# Changing a nanobody against a protein kinase domain-containing protein

The target was a protein kinase domain-containing protein from Bilateria.

Target sequence: MINEGKWTAPEAANYNRFTTKSDVWSFGILLTEITTYGRTPYPGMTNAEVLQQVDAGYRMPCPPVCPLELYEIMCQCWKADPEKRPTFETLQWKLEDLFNLDVSDYREAGSS

Starting nanobody (both chains numbered sequentially): QVQLVESGGGLVQAGGSLKVSCAASGRTSHIAYMAWFRQAPGKEREFVSGINLLGDTYYADSVKGRFTISRDNTKNTVSLQMDSLKPEDTAVYYCAASSTYYDGPLKESNLGYWGQGTQVTVSS

A model of the two together, with the target as the first chain:
Amino acid sequence: MINEGKWTAPEAANYNRFTTKSDVWSFGILLTEITTYGRTPYPGMTNAEVLQQVDAGYRMPCPPVCPLELYEIMCQCWKADPEKRPTFETLQWKLEDLFNLDVSDYREAGSS
Amino acid sequence: QVQLVESGGGLVQAGGSLKVSCAASGRTSHIAYMAWFRQAPGKEREFVSGINLLGDTYYADSVKGRFTISRDNTKNTVSLQMDSLKPEDTAVYYCAASSTYYDGPLKESNLGYWGQGTQVTVSS
Repeated sequence: MINEGKWTAPEAANYNRFTTKSDVWSFGILLTEITTYGRTPYPGMTNAEVLQQVDAGYRMPCPPVCPLELYEIMCQCWKADPEKRPTFETLQWKLEDLFNLDVSDYREAGSS
Repeated sequence: QVQLVESGGGLVQAGGSLKVSCAASGRTSHIAYMAWFRQAPGKEREFVSGINLLGDTYYADSVKGRFTISRDNTKNTVSLQMDSLKPEDTAVYYCAASSTYYDGPLKESNLGYWGQGTQVTVSS
């Protein structure tokens, strides 16, 4: 927990606004690490450069083997407005749907 | 890799309307942002409008309320509806694209793919 600058949502870094939605941002960053087998986010950038570029709208590009639908989930986690980011419940549903192409047969029987 | 072809430019009277379109071909599944830039004679190329992978739209202040960017269902064609045109809107309009997602307007250095441009001329 010593250097979390590249994982920190911009409103948390700039205004100390740490919420469940800032955790959602950090989860999106974690997804880039998973899909790049542990590569540090924003390669070649300092923490200060990252904050400046992210404030201006920059986001990491799609990792080379990452499916477009998974990258879209990352981008939703990185919406500038925290209120427009998905909840963790919504993220769970989106990821289950992505990795289980026919989730309706199993999930509908178990939920509603 | 990605080819961008603009169409729909032309001559129009001030106060009129014009629609320009951009068709992307090639490896279009990697496009995360499509934008319109314009360059008037003697001026630097400037951002006009953009639409990102998630469908969020962005506009330069000079065109906000008059121009509308849209994207077709295939996400390979982007259009710019230009209403209430003024002589200062006269420029070559360029379609551009990036494989990088952005949440905001862009600088021209952020775009890796460019069309040849289409001329829009607004007569006074």

The structures here were modelled, so every effect on binding is a prediction rather than a measurement.

## D56W/S99D

D56W/S99D was a better predicted binder than the starting design. In the nanobody's CDR2, D56 had formed a salt bridge with target K79, whereas tryptophan lay against target C75, Q76 and K79. In CDR3, S99 had grazed target P61, and aspartate made no lasting contact.

Nearby, binder L54 traded target Q76 for L68, binder L53 left target E72, and binder D103 lost its salt bridge with target R59. The broad indole ring may have compensated by burying more surface, but neither change was tested alone. This variant became the parent.

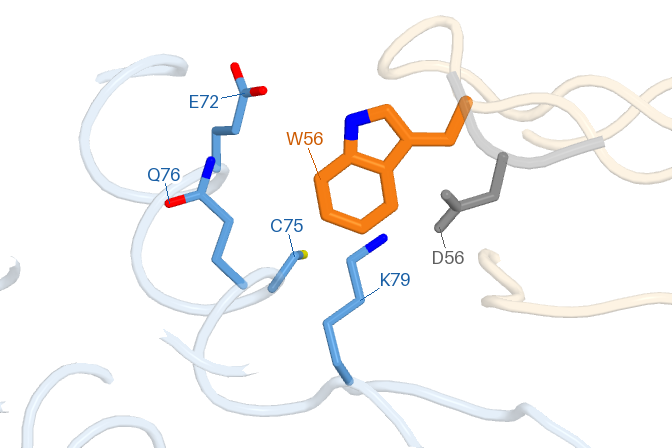
D56W beside target E72, C75, Q76 and K79, with the old side chain in gray, the new one in orange and the target in blue. In every panel, a dashed line is a polar contact in that particular model; the description keeps to bonds found in a majority of the models.

## L54F/Y102N

L54F/Y102N was expected to be a much weaker binder, and no reliable complex emerged. Binder L54 had rested on the target helix at L68, E72 and C75, while Y102 in CDR3 had covered the target loop at G57 and Y58. Extra bulk on the helix, loss of a ring on the loop, or both could have been responsible.

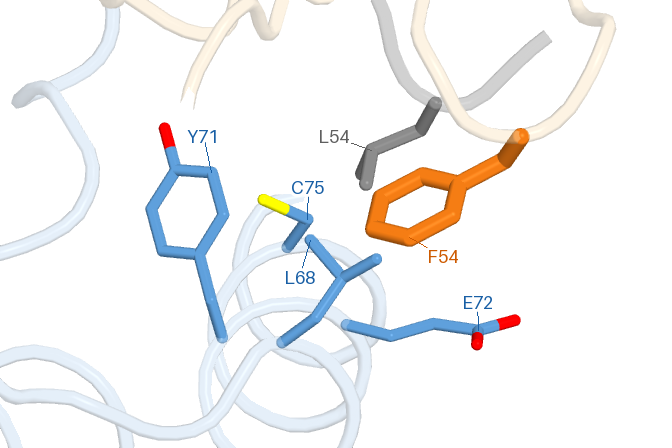
L54F near target L68, Y71, E72 and C75.

## Y101D/Y102F

The modelled interface deteriorated sharply with Y101D/Y102F, leaving the binding mode uncertain. Binder Y101 had made a backbone hydrogen bond with target R59 and packed against R59, Y71 and C75. Aspartate is short and costly to bury, so it seems a more disruptive substitute than phenylalanine at 102, which removed only a hydroxyl.

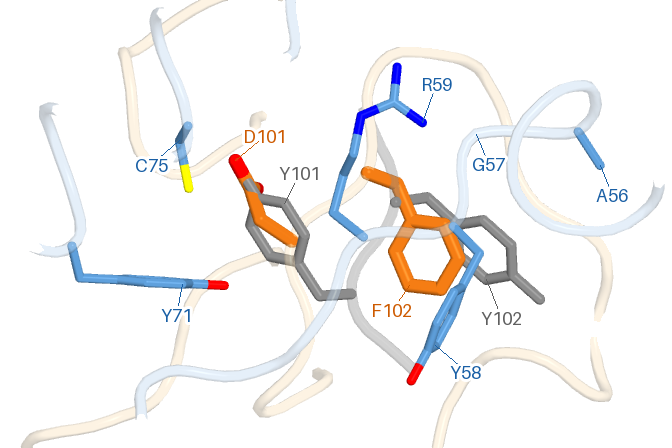
Y101D/Y102F with target G57, Y58, R59, Y71 and C75.

## Y101I/Y102M

Y101I/Y102M was computed to be strongly unfavorable and had no dependable placement. Both replacements were hydrophobic, but neither offered a flat ring. Greasiness alone was apparently not enough to reproduce how the two tyrosines fitted across target G57 to R59, Y71 and C75.

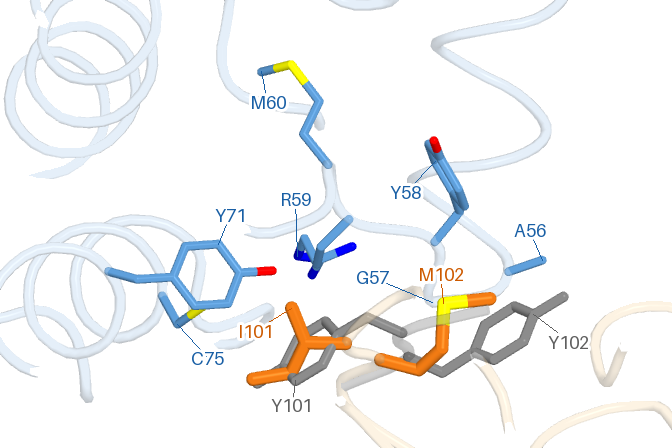
Y101I/Y102M with target G57, Y58, R59, Y71 and C75.

## A32K/L106F/L111M

A32K/L106F/L111M was a far poorer predicted binder, with no trustworthy pose. Binder A32 in CDR1 and L111 in CDR3 had made no persistent target contact, and L106 had only brushed target A56. These sparse contacts do not explain the result.

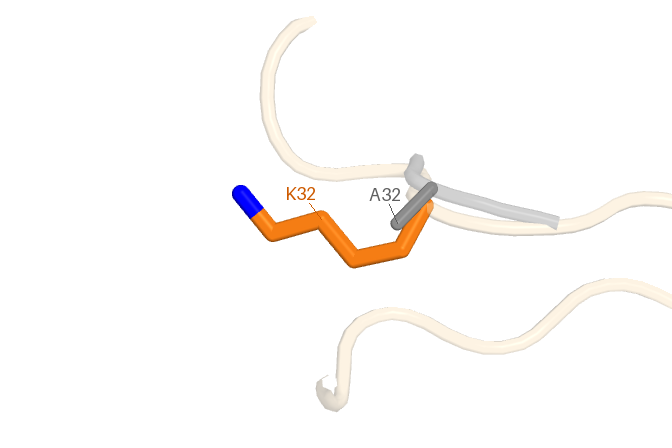
A32K, with the variant laid onto the parent's pose and no target residue close enough to draw.

## L53F/Y102F

L53F/Y102F was predicted to be very harmful, and its position on the target was unresolved. Binder L53 had only skimmed target L68, and position 102 kept the ring that had covered target G57 and Y58. Crowding in CDR2 or loss of the tyrosine hydroxyl might have mattered, though the contacts establish neither.

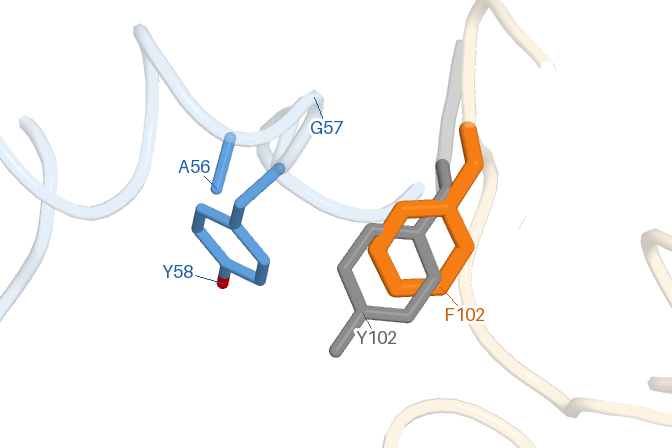
Y102F next to target A56, G57 and Y58.

## Y101G/Y102H

With Y101G/Y102H, the modelled interface deteriorated badly and no clear pose remained. Glycine removed the side chain that had spanned target R59, Y71 and C75, and probably loosened CDR3. Histidine offered target G57 and Y58 a smaller, more polar ring.

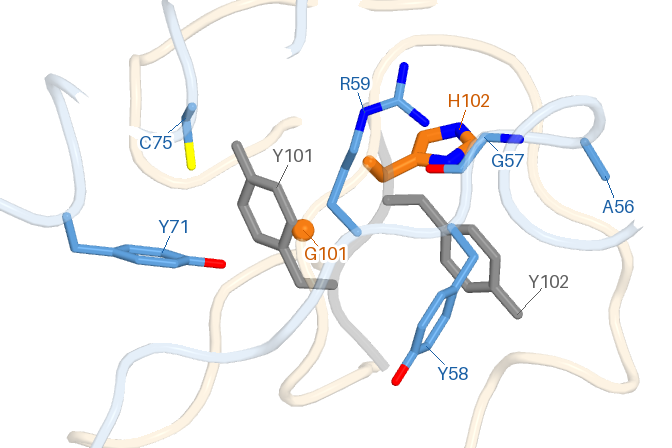
Y101G/Y102H among target G57, Y58, R59, Y71 and C75.

## L53F/D103E

L53F/D103E was expected to be a far weaker binder and did not dock convincingly. Binder D103 had made a backbone hydrogen bond with target G57. Glutamate kept the charge but added a carbon, while phenylalanine enlarged the side chain near target L68. Either increase in size may have disturbed the fit.

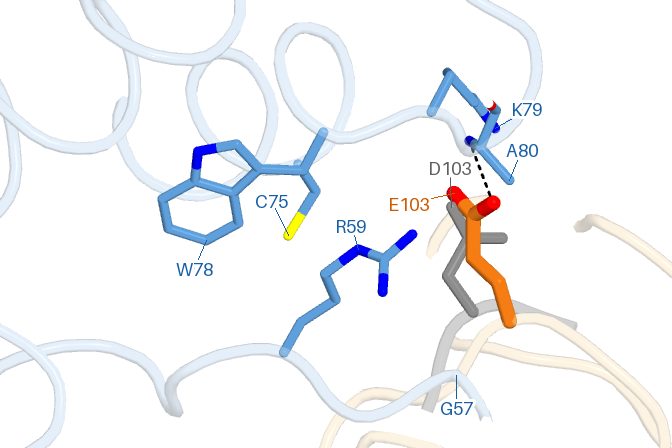
D103E near target G57, R59, K79 and A80.

## Y101E/Y102S

Y101E/Y102S was computed to be highly unfavorable, with no credible complex. Glutamate could in principle pair with target R59, but it could hardly replace a ring against target Y71 and C75. Serine likewise had little surface to offer target G57 and Y58.

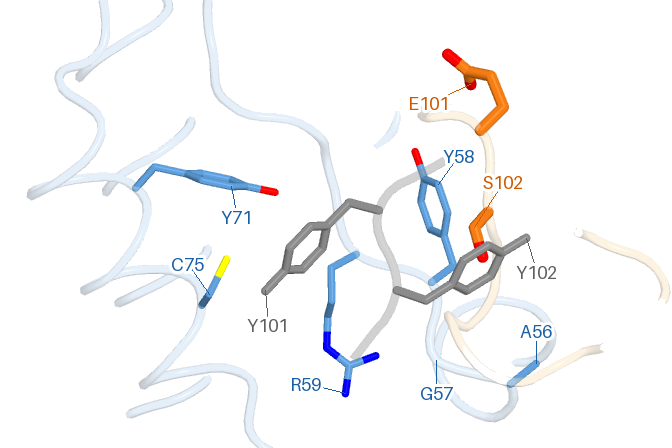
Y101E/Y102S laid onto the parent's pose, with target G57, Y58, R59, Y71 and C75.

## T100S/Y101D/Y102E

T100S/Y101D/Y102E was a much poorer predicted binder and lacked a reliable pose. Serine removed a methyl from binder T100, which had touched target Y58. Two acids replaced the tyrosines, giving three negative charges in a row with binder D103. Lost packing and charge repulsion are both plausible causes.

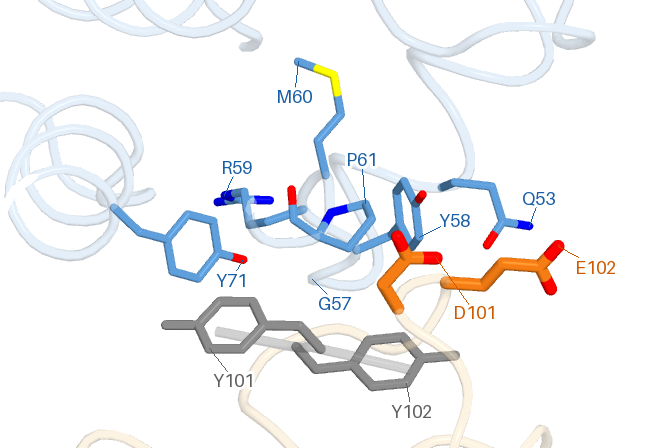
Y101D/Y102E laid onto the parent's pose, near target G57, Y58, R59 and Y71.

## W56D/Y58K

W56D/Y58K was predicted to be severely harmful, leaving the docking uncertain. It removed the tryptophan from target C75, Q76 and K79 and put lysine at binder position 58, a CDR2 site without lasting target contact. Aspartate at 56 had worked in the starting model, so suspicion falls on the lysine, perhaps through an effect on CDR2's shape.

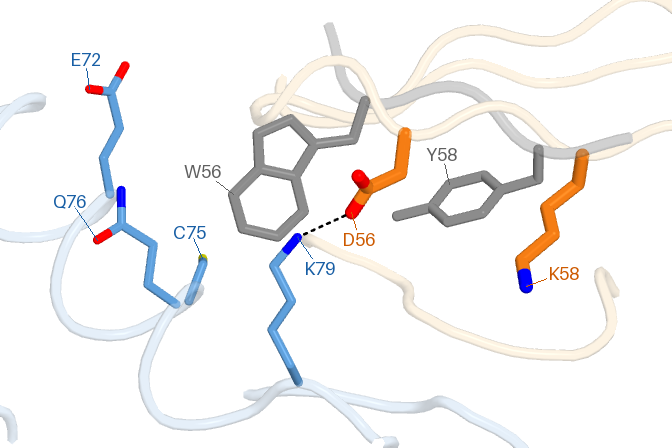
W56D/Y58K with target E72, C75, Q76 and K79.

## Y102S/D103E

The modelled interface deteriorated greatly with Y102S/D103E, and no firm pose was found. Both original residues had engaged target G57, one by packing and the other through its backbone. Shrinking the first while lengthening the second may have undone CDR3's hold on that loop.

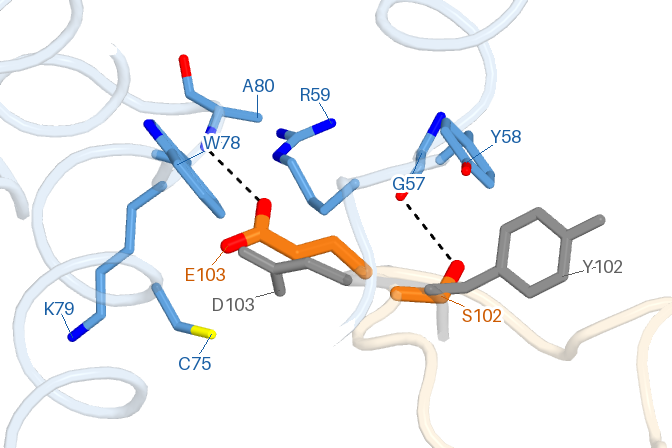
Y102S/D103E beside target G57, Y58, R59, K79 and A80.

## L54F/Y101K/D103E

L54F/Y101K/D103E was expected to be a much weaker binder and could not be placed reliably. It altered contacts with the target helix and loop together. Lysine at 101 also replaced a ring with a positive charge beside target R59, a likely mismatch, although its share of the loss is unknown.

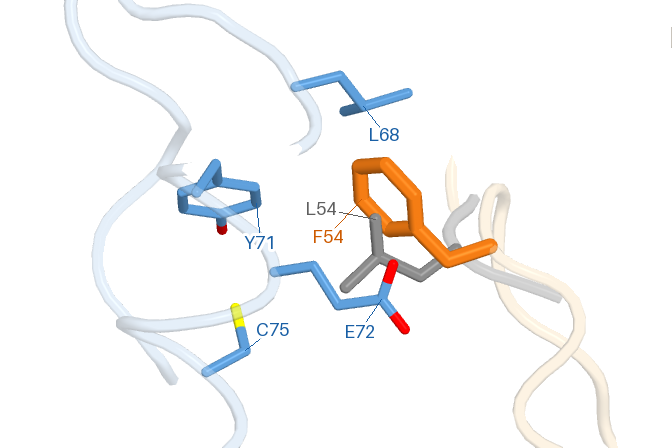
L54F laid onto the parent's pose, near target L68, Y71, E72 and C75.

## A32K/W56D

A32K/W56D was a better predicted binder than the parent. Lysine gave CDR1 light contact with target L68 and Y71, where alanine had made none. Aspartate at 56 gave up the tryptophan's packing and restored the salt bridge with target K79. Binder D103 paired with target R59 again, L53 regained target E72, and L54 moved from target L68 back to Q76.

Recovered charge pairing and a longer reach from CDR1 may both have helped. Each change had earlier appeared in a much poorer predicted binder, which shows the risk of judging one change from a combination. This variant became the parent, with S99D retained.

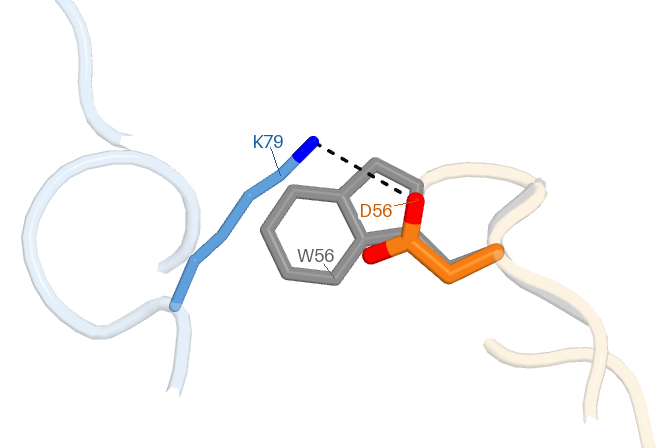
W56D and target K79, with the earlier binder laid onto the new pose.

## T100M/Y102V

T100M/Y102V was computed to be unfavorable. Methionine packed against target Y58 as threonine had. Valine at 102 still touched target G57 but no longer reached Y58, suggesting that this position benefits from a side chain broad enough to cover both.

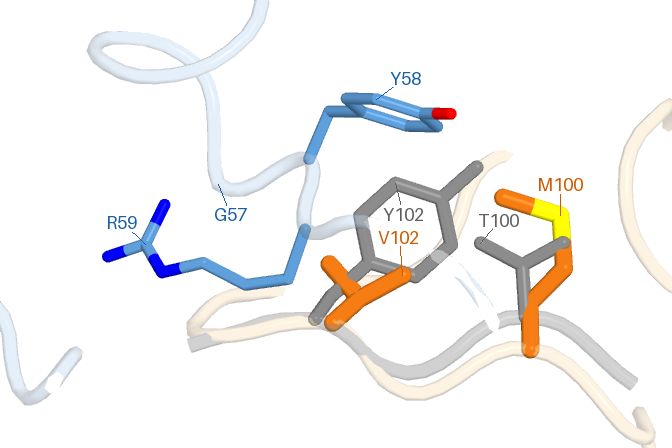
T100M/Y102V against target G57, Y58 and R59.

## L53V/L54F

L53V/L54F was a poorer predicted binder. Valine lost the hold that binder L53 had on target L68, Y71 and E72. Phenylalanine at 54 kept target C75 and Q76 but exchanged E72 for K79, and binder D56 lost its salt bridge to that lysine. Binder Y101 also left target Y71, and T100 shifted from target Y58 to P61.

In CDR1, H30 gained contact with target L68 and K32 formed a salt bridge with target E72. These gains apparently did not make up for the disturbed packing along the helix.

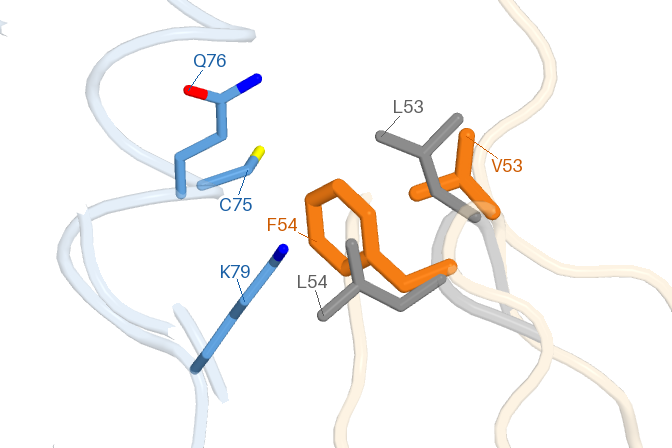
L53V/L54F near target C75, Q76 and K79, with the parent laid onto the new pose.

## K32L/D103E/S109E

K32L/D103E/S109E was expected to be a weaker binder. Leucine brushed target L68 and Y71 as lysine had, and binder position 109 remained without steady contact. Glutamate at 103 kept the hydrogen bonds to the backbones of target G57 and A80, but it only packed against target R59 instead of forming a salt bridge. Binder T100 also lost target Y58. Aspartate's shorter reach may position the charge better for R59.

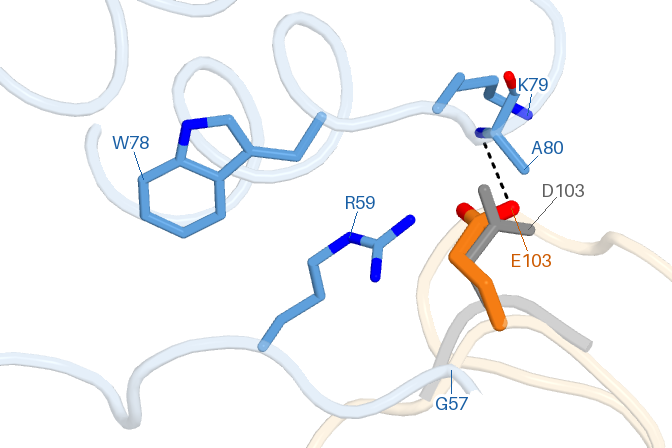
D103E among target G57, R59, W78, K79 and A80.

## Y58F/K107P/L111M

The modelled interface improved with Y58F/K107P/L111M. None of these binder positions had steady target contact before or after. Elsewhere, binder Y102 gained packing against target A56 and a hydrogen bond to its backbone, while binder T100 lost target Y58. The benefit was presumably indirect: proline restricts the backbone and may have shaped CDR3, though no variant isolated it. All three changes were carried into the new parent.

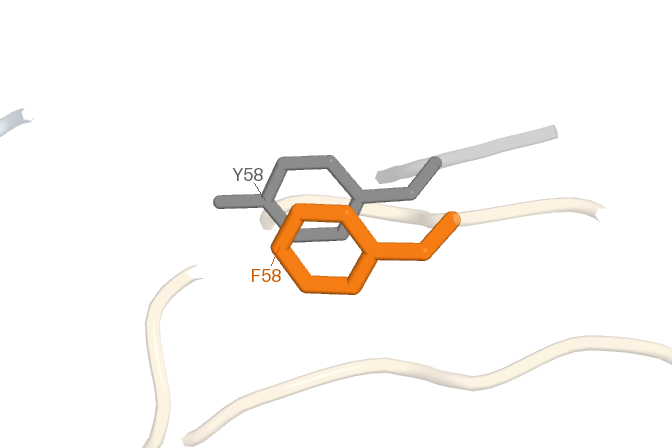
Y58F in the binder, with no target residue close enough to draw.

## L54M/Y101I/D103W

L54M/Y101I/D103W was predicted to be very harmful and yielded no dependable complex. Methionine replaced the leucine on target E72, C75 and Q76, and isoleucine removed the ring against target R59, Y71 and C75. Tryptophan at 103 eliminated the carboxylate that had paired with target R59, probably a poor exchange at such a polar site.

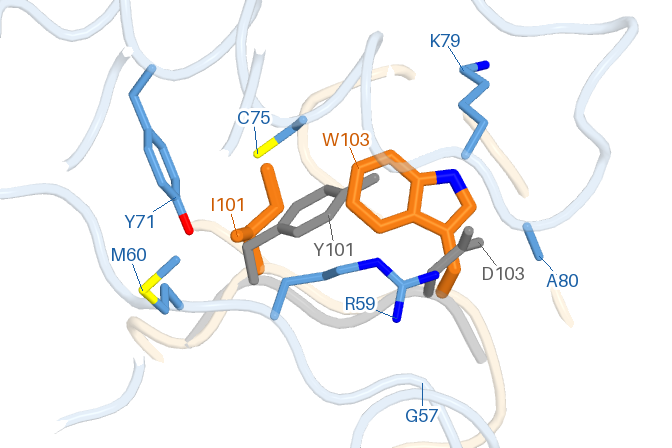
Y101I/D103W laid onto the parent's pose, with target G57, R59, Y71, C75, K79 and A80.

## The final design and what the target wants

The best design was the Y58F/K107P/L111M variant, which also carried A32K and S99D. It was a far better predicted binder than the start, with a confidently modelled interface.

Final nanobody: QVQLVESGGGLVQAGGSLKVSCAASGRTSHIKYMAWFRQAPGKEREFVSGINLLGDTFYADSVKGRFTISRDNTKNTVSLQMDSLKPEDTAVYYCAASDTYYDGPLPESNMGYWGQGTQVTVSS

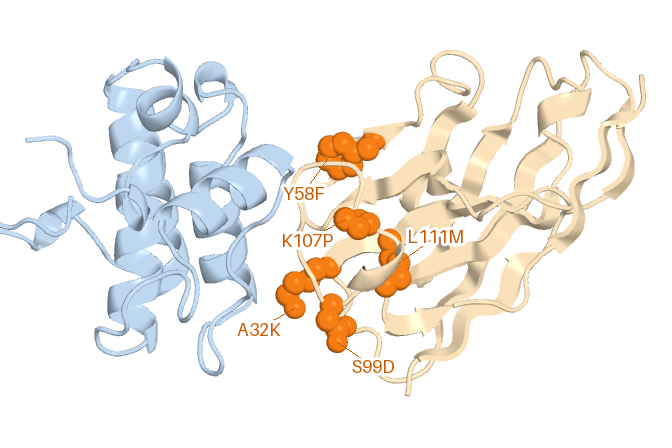
The final complex, with the target in pale blue, the binder in pale orange and side chains that differ from the start as orange spheres.

The predictions favor keeping the original core. In CDR3, that means Y101 against target R59, Y71 and C75, and Y102 across target A56, G57 and Y58. Beside them, the short acid D103 pairs with target R59 and hydrogen bonds to the backbones of G57 and A80. In CDR2, they favor leucines at 53 and 54 along the target helix from L68 to Q76, and D56 opposite target K79, although tryptophan was also accommodated there. K32 in CDR1 adds packing on target Y71.

They argue against small, aliphatic or charged replacements for the two tyrosines, a longer or bulkier residue at 103, and resizing the leucines. Every variant that altered one of those five positions was a poorer predicted binder, though always with several changes at once. The lasting predicted gains came with changes around this core, mostly at positions without steady target contact.